# Mutational analysis of a nanobody designed against UPF0235 protein ENV68_00460

Target, UPF0235 protein ENV68_00460 from Burkholderiales: MSSSARYPAWLHSDGAATLLDVHVVPNARRTQLDGEHGDMLRVRLGAPAVDGKANAAMTDFLATCCAVPRRDVQIRSGLAARRKRVRIEAPADAVWLRLSVLLQQSG

Starting nanobody, numbered sequentially along the chain: QVQLQESGGGLVQAGGSLRLSCAVSGITISSYNMYWYRQAPGKQRELVAIISRSGDTPYADSAKGRFTISRDNTKNTVYLQMDNLKPEDTAVYYCNAAGRYGAYWGQGTQVTVSS

Predicted starting complex, target first:
């Protein structure tokens, strides 16, 4: 791996925004970041995998983590899948700074 | 039109302090996440500090404990207080607003820290 890699494999710059590759685990005891699994960010959700509830819980949680409004977090693919690509209307540097701190605290 | 204008840079001896200002027009800063970046010669621009809409203030490791980002919503101005400055802090410092409005940058202000 090159020493010039700025971000983990699951975090990508998308112009002024950020793309995340997320693995969702629904029906968890509480909502939390649960580290990396493969090339994905694993997110546990305290919501069931029905009627879009897990998707809503995930977008709410990531919005809080990144300090952006809910409308600035959008699922770009994988609406019905546990592996999702999510767009966040914030710079990759800022998203990485915030998520890296939270991952250290939860680990 | 959104305009960001940095000031307060200059030459300072190691161990000294500077306060940078970013005067903003065209947006209301309390409604946005605001950022300070810096770029040293020959290096990529790097994030230094964030002040979010809610007022929380994450810092890059290089800035923690020495720099303080703040804002004055009545003046629509963002600040970066830099204490215990080191030669490696020498850079052009940029104020930034980014998100769904795109990315807006100021012209930058030069900070030079002599040993």
């Amino acid at each position: 791996m090159s020493s010039s890699a700025r971000y983990p494999a699951w975090l990508h710059s998308d112009g002024a925004a950020t793309l995340l590759d997320v693995h969702v685990v629904p029906n968890a005891r509480r909502t939390q970041l649960d580290g990396e699994h493969g090339d994905m960010l694993r997110v546990r959700l305290g919501a069931p995998a029905v009627d879009g509830k897990a998707n809503a819980a995930m977008t709410d949680f990531l919005a809080t983590c990144c300090a952006v409004p809910r409308r600035d977090v959008q699922i770009r693919s994988g609406l019905a899948a546990r592996r999702k690509r999510v767009r966040i209307e914030a710079p990759a540097d800022a998203v990485w700074l915030r998520l890296s701190v939270l991952l250290q605290q939860s680990g | 039109q959104v305009q960001l204008q940095e000031s307060g840079g200059g030459l300072v001896q190691a161990g000294g302090s500077l306060r940078l200002s970013c005067a903003v027009s065209g947006i209301t800063i309390s409604s946005y996440n605001m950022y300070w970046y810096r770029q040293a010669p020959g290096k990529q621009r790097e994030l230094v500090a964030i002040i979010s809409r809610s007022g929380d203030t994450p810092y890059a490791d290089s800035a923690k404990g020495r720099f303080t980002i703040s804002r004055d919503n009545t003046k629509n101005t963002v600040y970066l207080q830099m204490d215990n400055l080191k030669p490696e802090d020498t850079a052009v410092y940029y104020c930034n607003a980014a998100g769904r409005y795109g990315a807006y940058w100021g012209q930058g202000t030069q900070v030079t820290v002599s040993s």

All structures and binding outcomes described here were computed, and none was measured in an assay.

(1) The first variant carried Y35G/D56E. Binder Y35 in CDR1 had rested on target P91 and A94, while D56 in CDR2 formed a salt bridge with target R98. By prediction, the pair was a large loss for binding against the starting design, which remained the reference. No reliable pose emerged, possibly because glycine removed the ring's packing, although neither mutation was isolated.

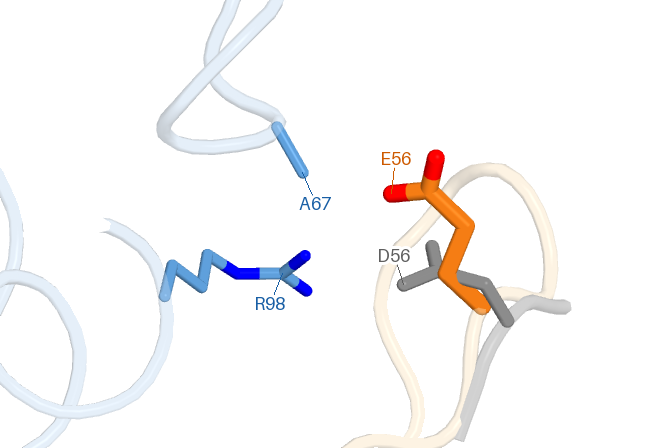
D56E laid onto the reference pose near target A67 and R98, with the old side chain gray, the new one orange and target residues blue. The close-ups each come from a single predicted structure, whose polar contacts are dashed; some don't hold up in repeat predictions, and the text doesn't count them.

(2) Y35N/G102L replaced the same tyrosine and a CDR3 glycine that grazed target A16. Relative to the reference, it was likely to be highly detrimental to binding. The complex could not be modelled with confidence. Asparagine may cover target P91 and A94 poorly, but G102L could also have contributed.

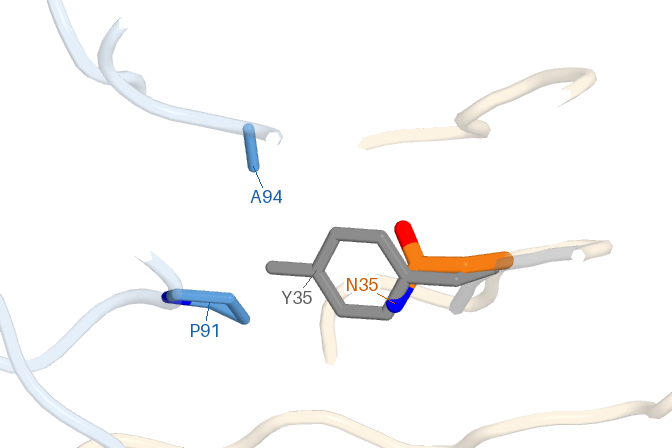
Y35N laid onto the reference pose, with target P91 and A94.

(3) Y35V/P58V/Y59L/A98P altered Y35 along with binder P58, which lay against target L97 and R98, Y59, which brushed target L97, and A98, which met target P91. Its predicted effect was to weaken binding greatly. Placement was again uncertain. Loss of Y35 was the common feature so far, suggesting that its ring mattered.

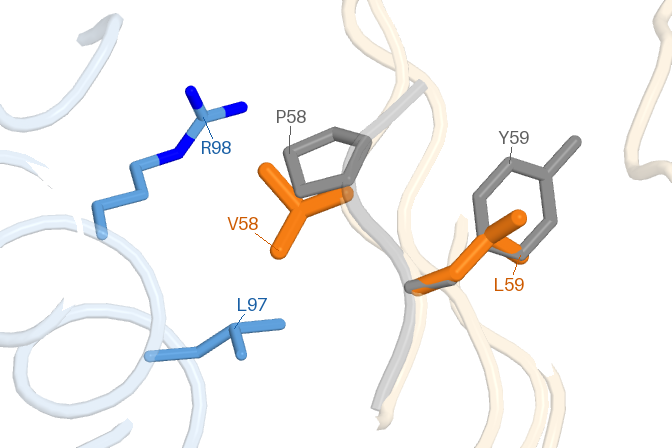
P58V/Y59L laid onto the reference pose, with target L97 and R98.

(4) T28I/D56G/P58Y/R100I changed the noncontacting T28, two partners of target R98, and binder R100, which paired with target D72 beside the like-charged target R71. Put simply, the variant was expected to stick less tightly. It adopted a different pose, with both salt bridges gone, Y58 against target L97, and a backbone hydrogen bond between I100 and target L33. The charge pairs may have helped orient the binder.

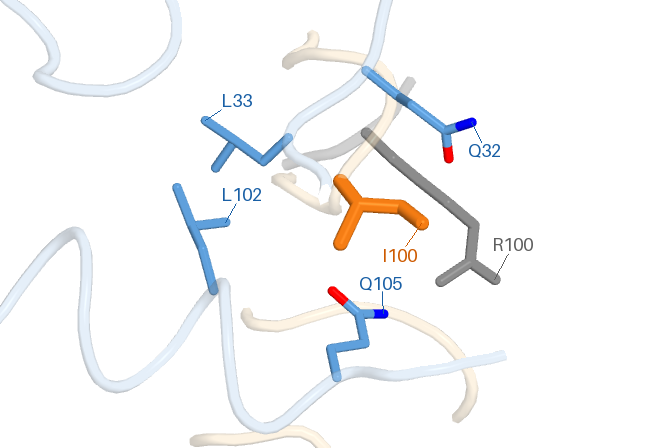
R100I with the reference binder laid onto the new pose, near target Q32, L33, L102 and Q105.

(5) N33F replaced a CDR1 asparagine that hydrogen-bonded to the backbone of target A67. As modelled, this was a large loss for binding. No dependable pose was found. Phenylalanine cannot make that side-chain bond, and its bulk probably suited the site poorly.

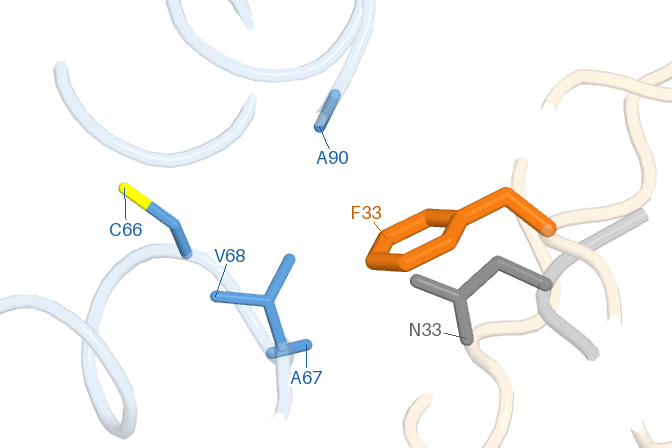
N33F beside target C66, A67, V68 and A90.

(6) A98Y/G99N changed two CDR3 residues, the alanine touching target P91 and the glycine skimming target E89. The pair was predicted to benefit binding and became the reference. Binder Y98 lay against target A16, E89, A90 and P91 and hydrogen-bonded to target E89 and the backbone of A16 and A17. Binder R100 also reached target E89, while N33 lost its hydrogen bond. Since N99 made no lasting contact, the ring was the likelier source of the gain, though it was not tested alone.

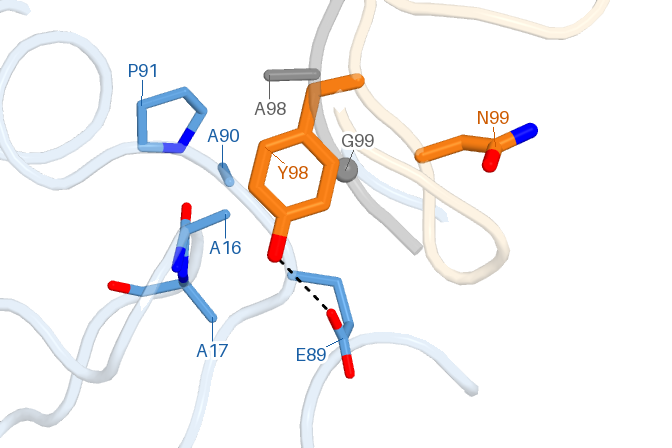
A98Y/G99N with target A16, A17, E89, A90 and P91.

(7) P58L replaced a CDR2 proline that now packed only against target R98. Its computed effect was to strengthen binding, and it was carried forward in the reference. Leucine spanned target L97, R98 and V101, plausibly covering more of the helix's nonpolar surface. The binder's N33 bond returned, I50 reached target R98 and R53 met target P69, although the D56 salt bridge disappeared.

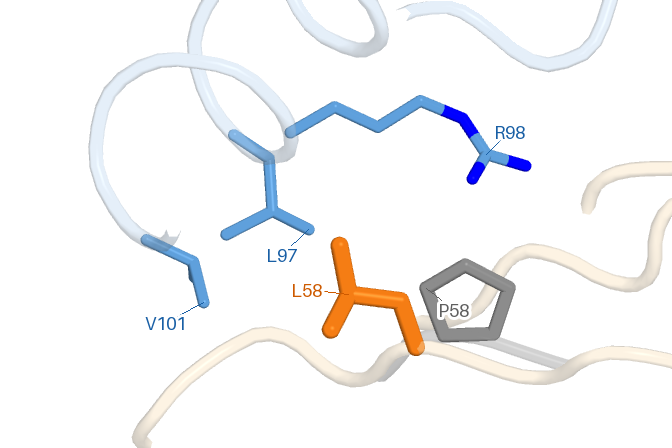
P58L with target L97, R98 and V101.

(8) N33H/Y35F/L58W/Y98W changed the binder's partners for, respectively, target A67, the P91/A94 patch, the L97–V101 stretch and the site around A16 and E89. In short, it was predicted to hold the target far less tightly. With no trustworthy pose, crowding by larger rings could not be distinguished from loss of polar contacts.

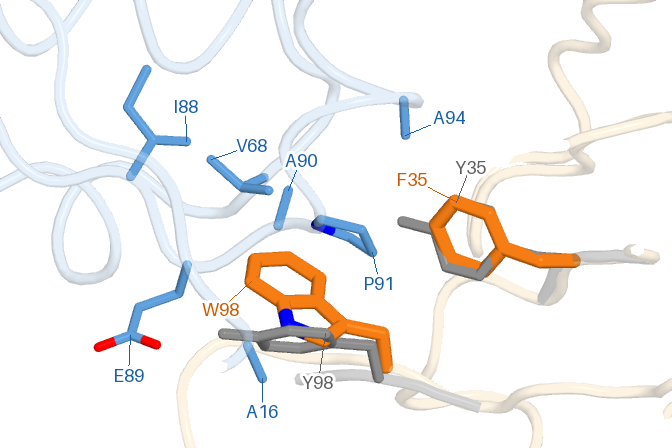
Y35F/Y98W laid onto the reference pose, with target A16, V68, E89, P91 and A94.

(9) I50Y replaced a CDR2 isoleucine seated against target A94, L97 and R98. The prediction was a large loss for binding. Tyrosine retained only target A94, and binder R53 approached the like-charged target R71. The ring probably fitted the helix less closely than the branched chain.

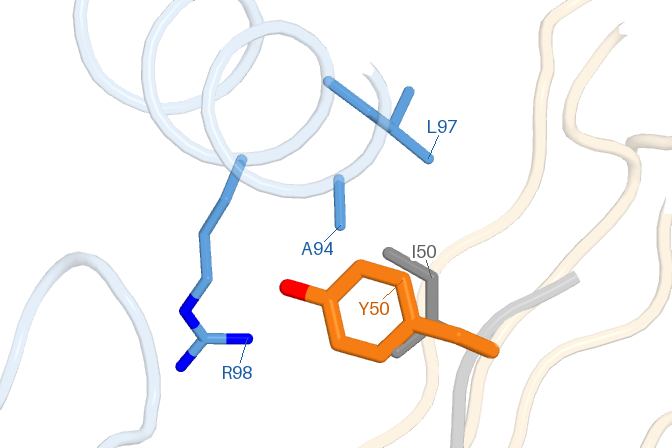
I50Y with target A94, L97 and R98.

(10) I50V/Y59M shortened that isoleucine and replaced the tyrosine bordering target L97. Compared with the reference, it was expected to be strongly detrimental to binding. V50 only grazed target A94 and R98, M59 stayed marginal, and the D56 salt bridge returned. Reduced packing at position 50 seemed the likelier cause.

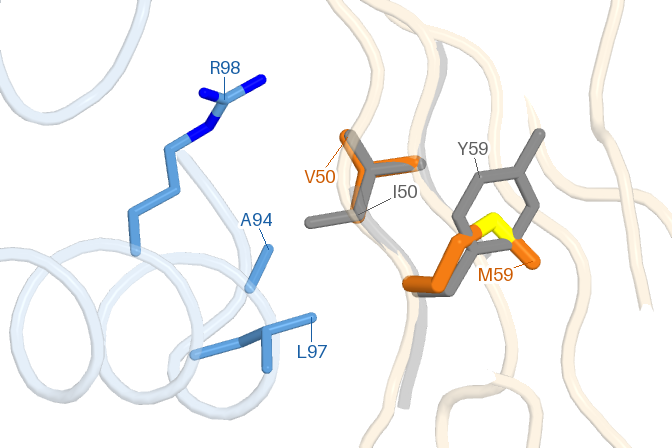
I50V/Y59M with target A94, L97 and R98.

(11) N33S/S52L/R100K/Y101F altered the binder's hydrogen-bond donor to target A67 and its arginine against target R71, D72 and E89. Binder S52 had lightly touched target A67 and R98, as Y101 had target R71. The modelled effect was to weaken binding severely. No pose was secure enough to assign a cause.

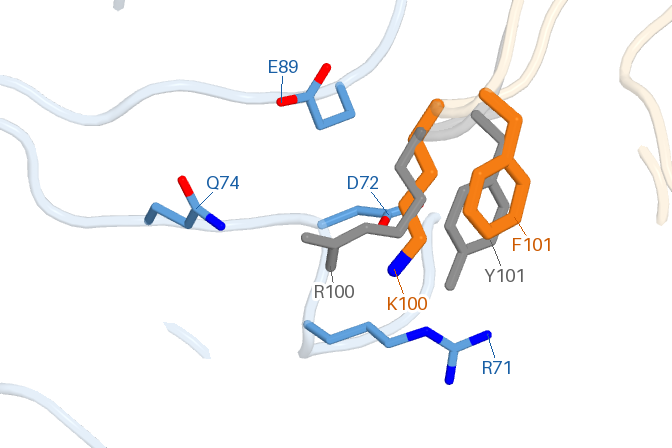
R100K/Y101F with target R71, D72, Q74 and E89.

(12) S52E/R100Y replaced the lightly engaged serine and the arginine that bridged to target D72 and bonded to the backbone of target R71. Put simply, the binder was predicted to stick much less tightly. E52 gained packing on target A67 and a salt bridge to target R98, which binder I50 no longer touched. Y100 still met target R71 and E89, but a backbone hydrogen bond replaced the salt bridge to target D72. These losses may have outweighed the new charge pair.

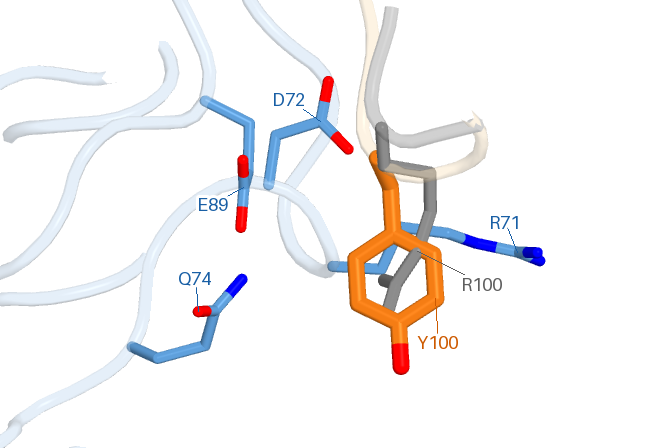
R100Y with target R71, D72, Q74 and E89.

(13) R53M replaced a CDR2 arginine lying against target P69. By prediction, it made essentially no difference to binding, and the reference was kept. Methionine preserved the contact and the D56 salt bridge reappeared, suggesting that packing on proline did not require a charge.

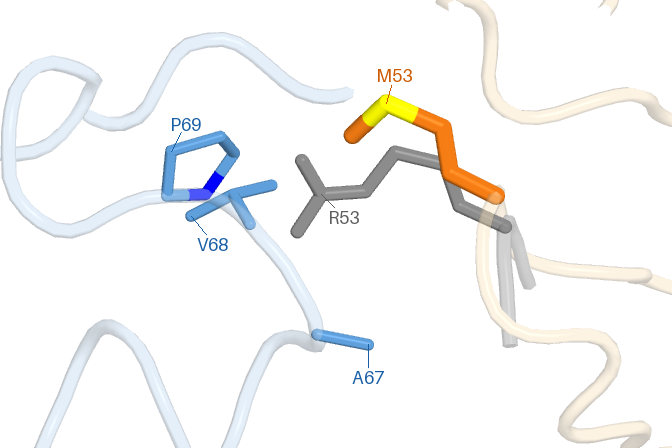
R53M with target A67, V68 and P69.

(14) S52L alone changed the serine that skimmed target A67 and R98. Relative to the reference, it was likely to be very detrimental to binding. The binder could not be placed reliably, perhaps because a bulky nonpolar group was unsuited to this site. This mutation could by itself account for the outcome of variant 11.

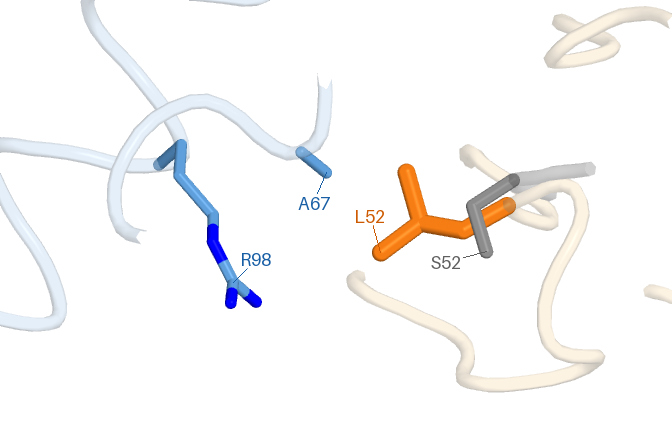
S52L with target A67 and R98.

(15) S52T/Y59Q/Y98F/R100K changed two marginal contacts, the tyrosine bonded to target A16, A17 and E89, and the arginine engaging target R71 and D72. Its computed effect was to weaken binding greatly. T52 and Q59 remained peripheral, while F98 kept the packing but lost the hydrogen bonds. K100 kept the salt bridge but not the bond to target R71, and I50 lost contact with target R98. Ring shape and charge alone were apparently insufficient.

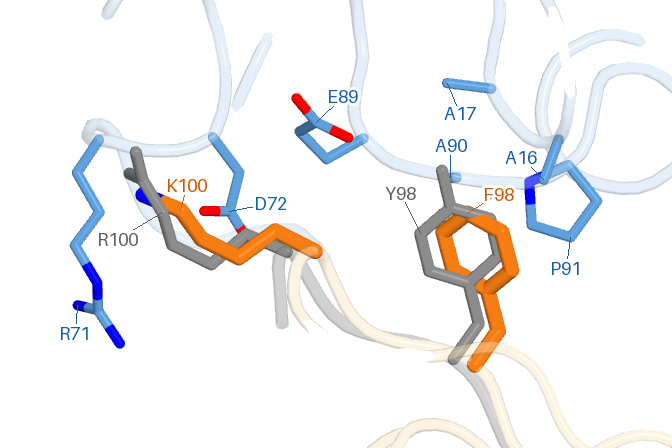
Y98F/R100K with target A16, A17, R71, D72 and E89–P91.

(16) R53L/Y59L replaced residues that rested on target P69 and brushed target L97, respectively. In short, the variant was expected to stick about as before and was not retained. Both leucines reproduced the earlier contacts, suggesting tolerant positions.

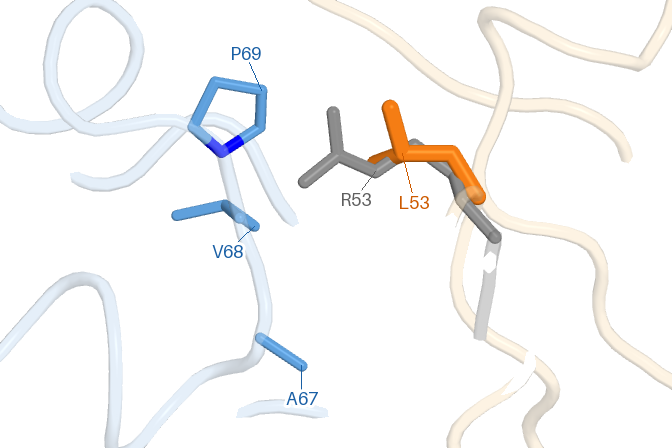
R53L with target A67, V68 and P69.

(17) I50S put serine in place of the isoleucine contacting target A94, L97 and R98. As computed, it was a large loss for binding. Serine scarcely reached target R98, and binder R53 left target P69 and neared target R71. Together with the tyrosine and valine variants, this pointed to a need for a closely fitting aliphatic chain.

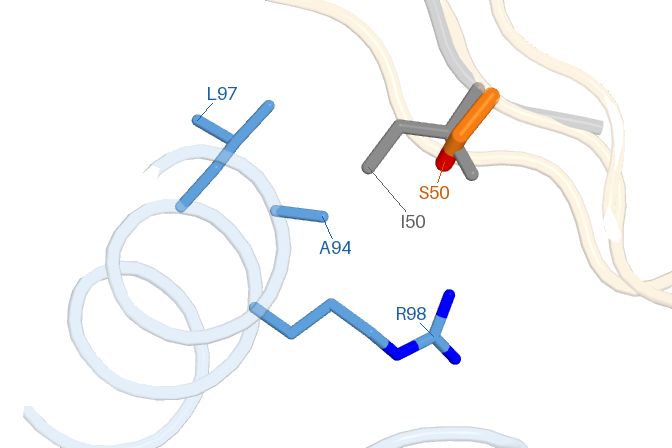
I50S with target A94, L97 and R98.

(18) S52D/N96Y/Y98H/Y101F changed the hydrogen-bonded Y98 and three glancing contacts: S52 with target A67 and R98, N96 with target P91, and Y101 with target R71. The set was predicted to benefit binding and became the reference. D52 now packed against target A67 and Y96 against target P91, while F101 made no steady contact. H98 kept most of the packing and the bond to target E89 but lost those to target A16 and A17. The added packing may have compensated, although no mutation could be credited individually.

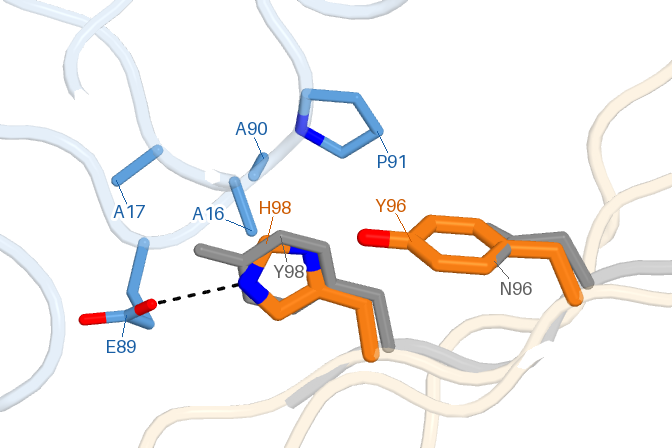
N96Y/Y98H with target A16, A17, E89, A90 and P91.

(19) N33Y replaced the asparagine bonded to the backbone of target A67. Its predicted effect was to weaken binding sharply. Tyrosine kept that bond and lay against target A67 and V68, and binder Q44 and R45 gained bonds to target R6. However, binder Y35 lost target A94, L47 lost target L97, and Y37 lost a hydrogen bond to target D93. Bulk probably displaced the binder, which would also fit N33F.

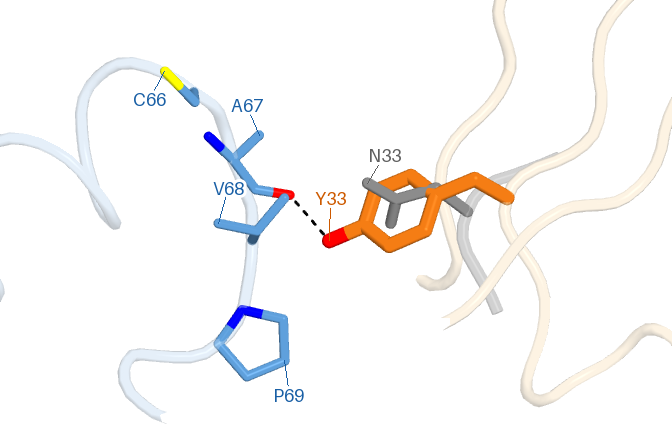
N33Y beside target C66, A67, V68 and P69.

The best design was variant 18, which carried S52D/P58L/N96Y/A98H/G99N/Y101F relative to the start. It had a confidently modelled interface and was predicted to bind far better than the starting nanobody.

Final sequence: QVQLQESGGGLVQAGGSLRLSCAVSGITISSYNMYWYRQAPGKQRELVAIIDRSGDTLYADSAKGRFTISRDNTKNTVYLQMDNLKPEDTAVYYCYAHNRFGAYWGQGTQVTVSS

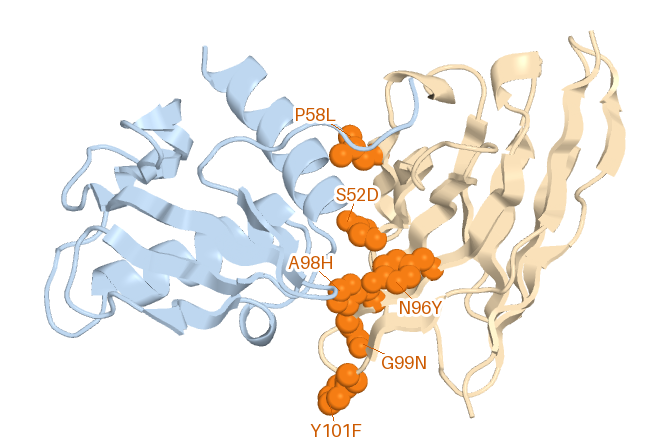
The final complex, with the target pale blue, the binder pale orange and side chains that differ from the start as orange spheres.

The predictions favored a binder that covered the target's A94/L97/R98 helix with aliphatic side chains, namely framework L47, isoleucine at 50 and leucine at 58, while framework Y37 bonded to target D93. Around target P91 they favored binder Y35 and a ring at 98 able to hydrogen-bond to target E89, with Y96 and D52 supported only as part of a set. Compact, polar N33 suited the backbone of target A67, and R100 suited target D72, although Y35 and R100 were never mutated alone. Binder positions 53 and 59 tolerated leucine, and the D56 salt bridge appeared dispensable. The predictions disfavored aromatic rings at 33, larger or smaller residues at 50, leucine at 52, and combinations that replaced Y35 or R100.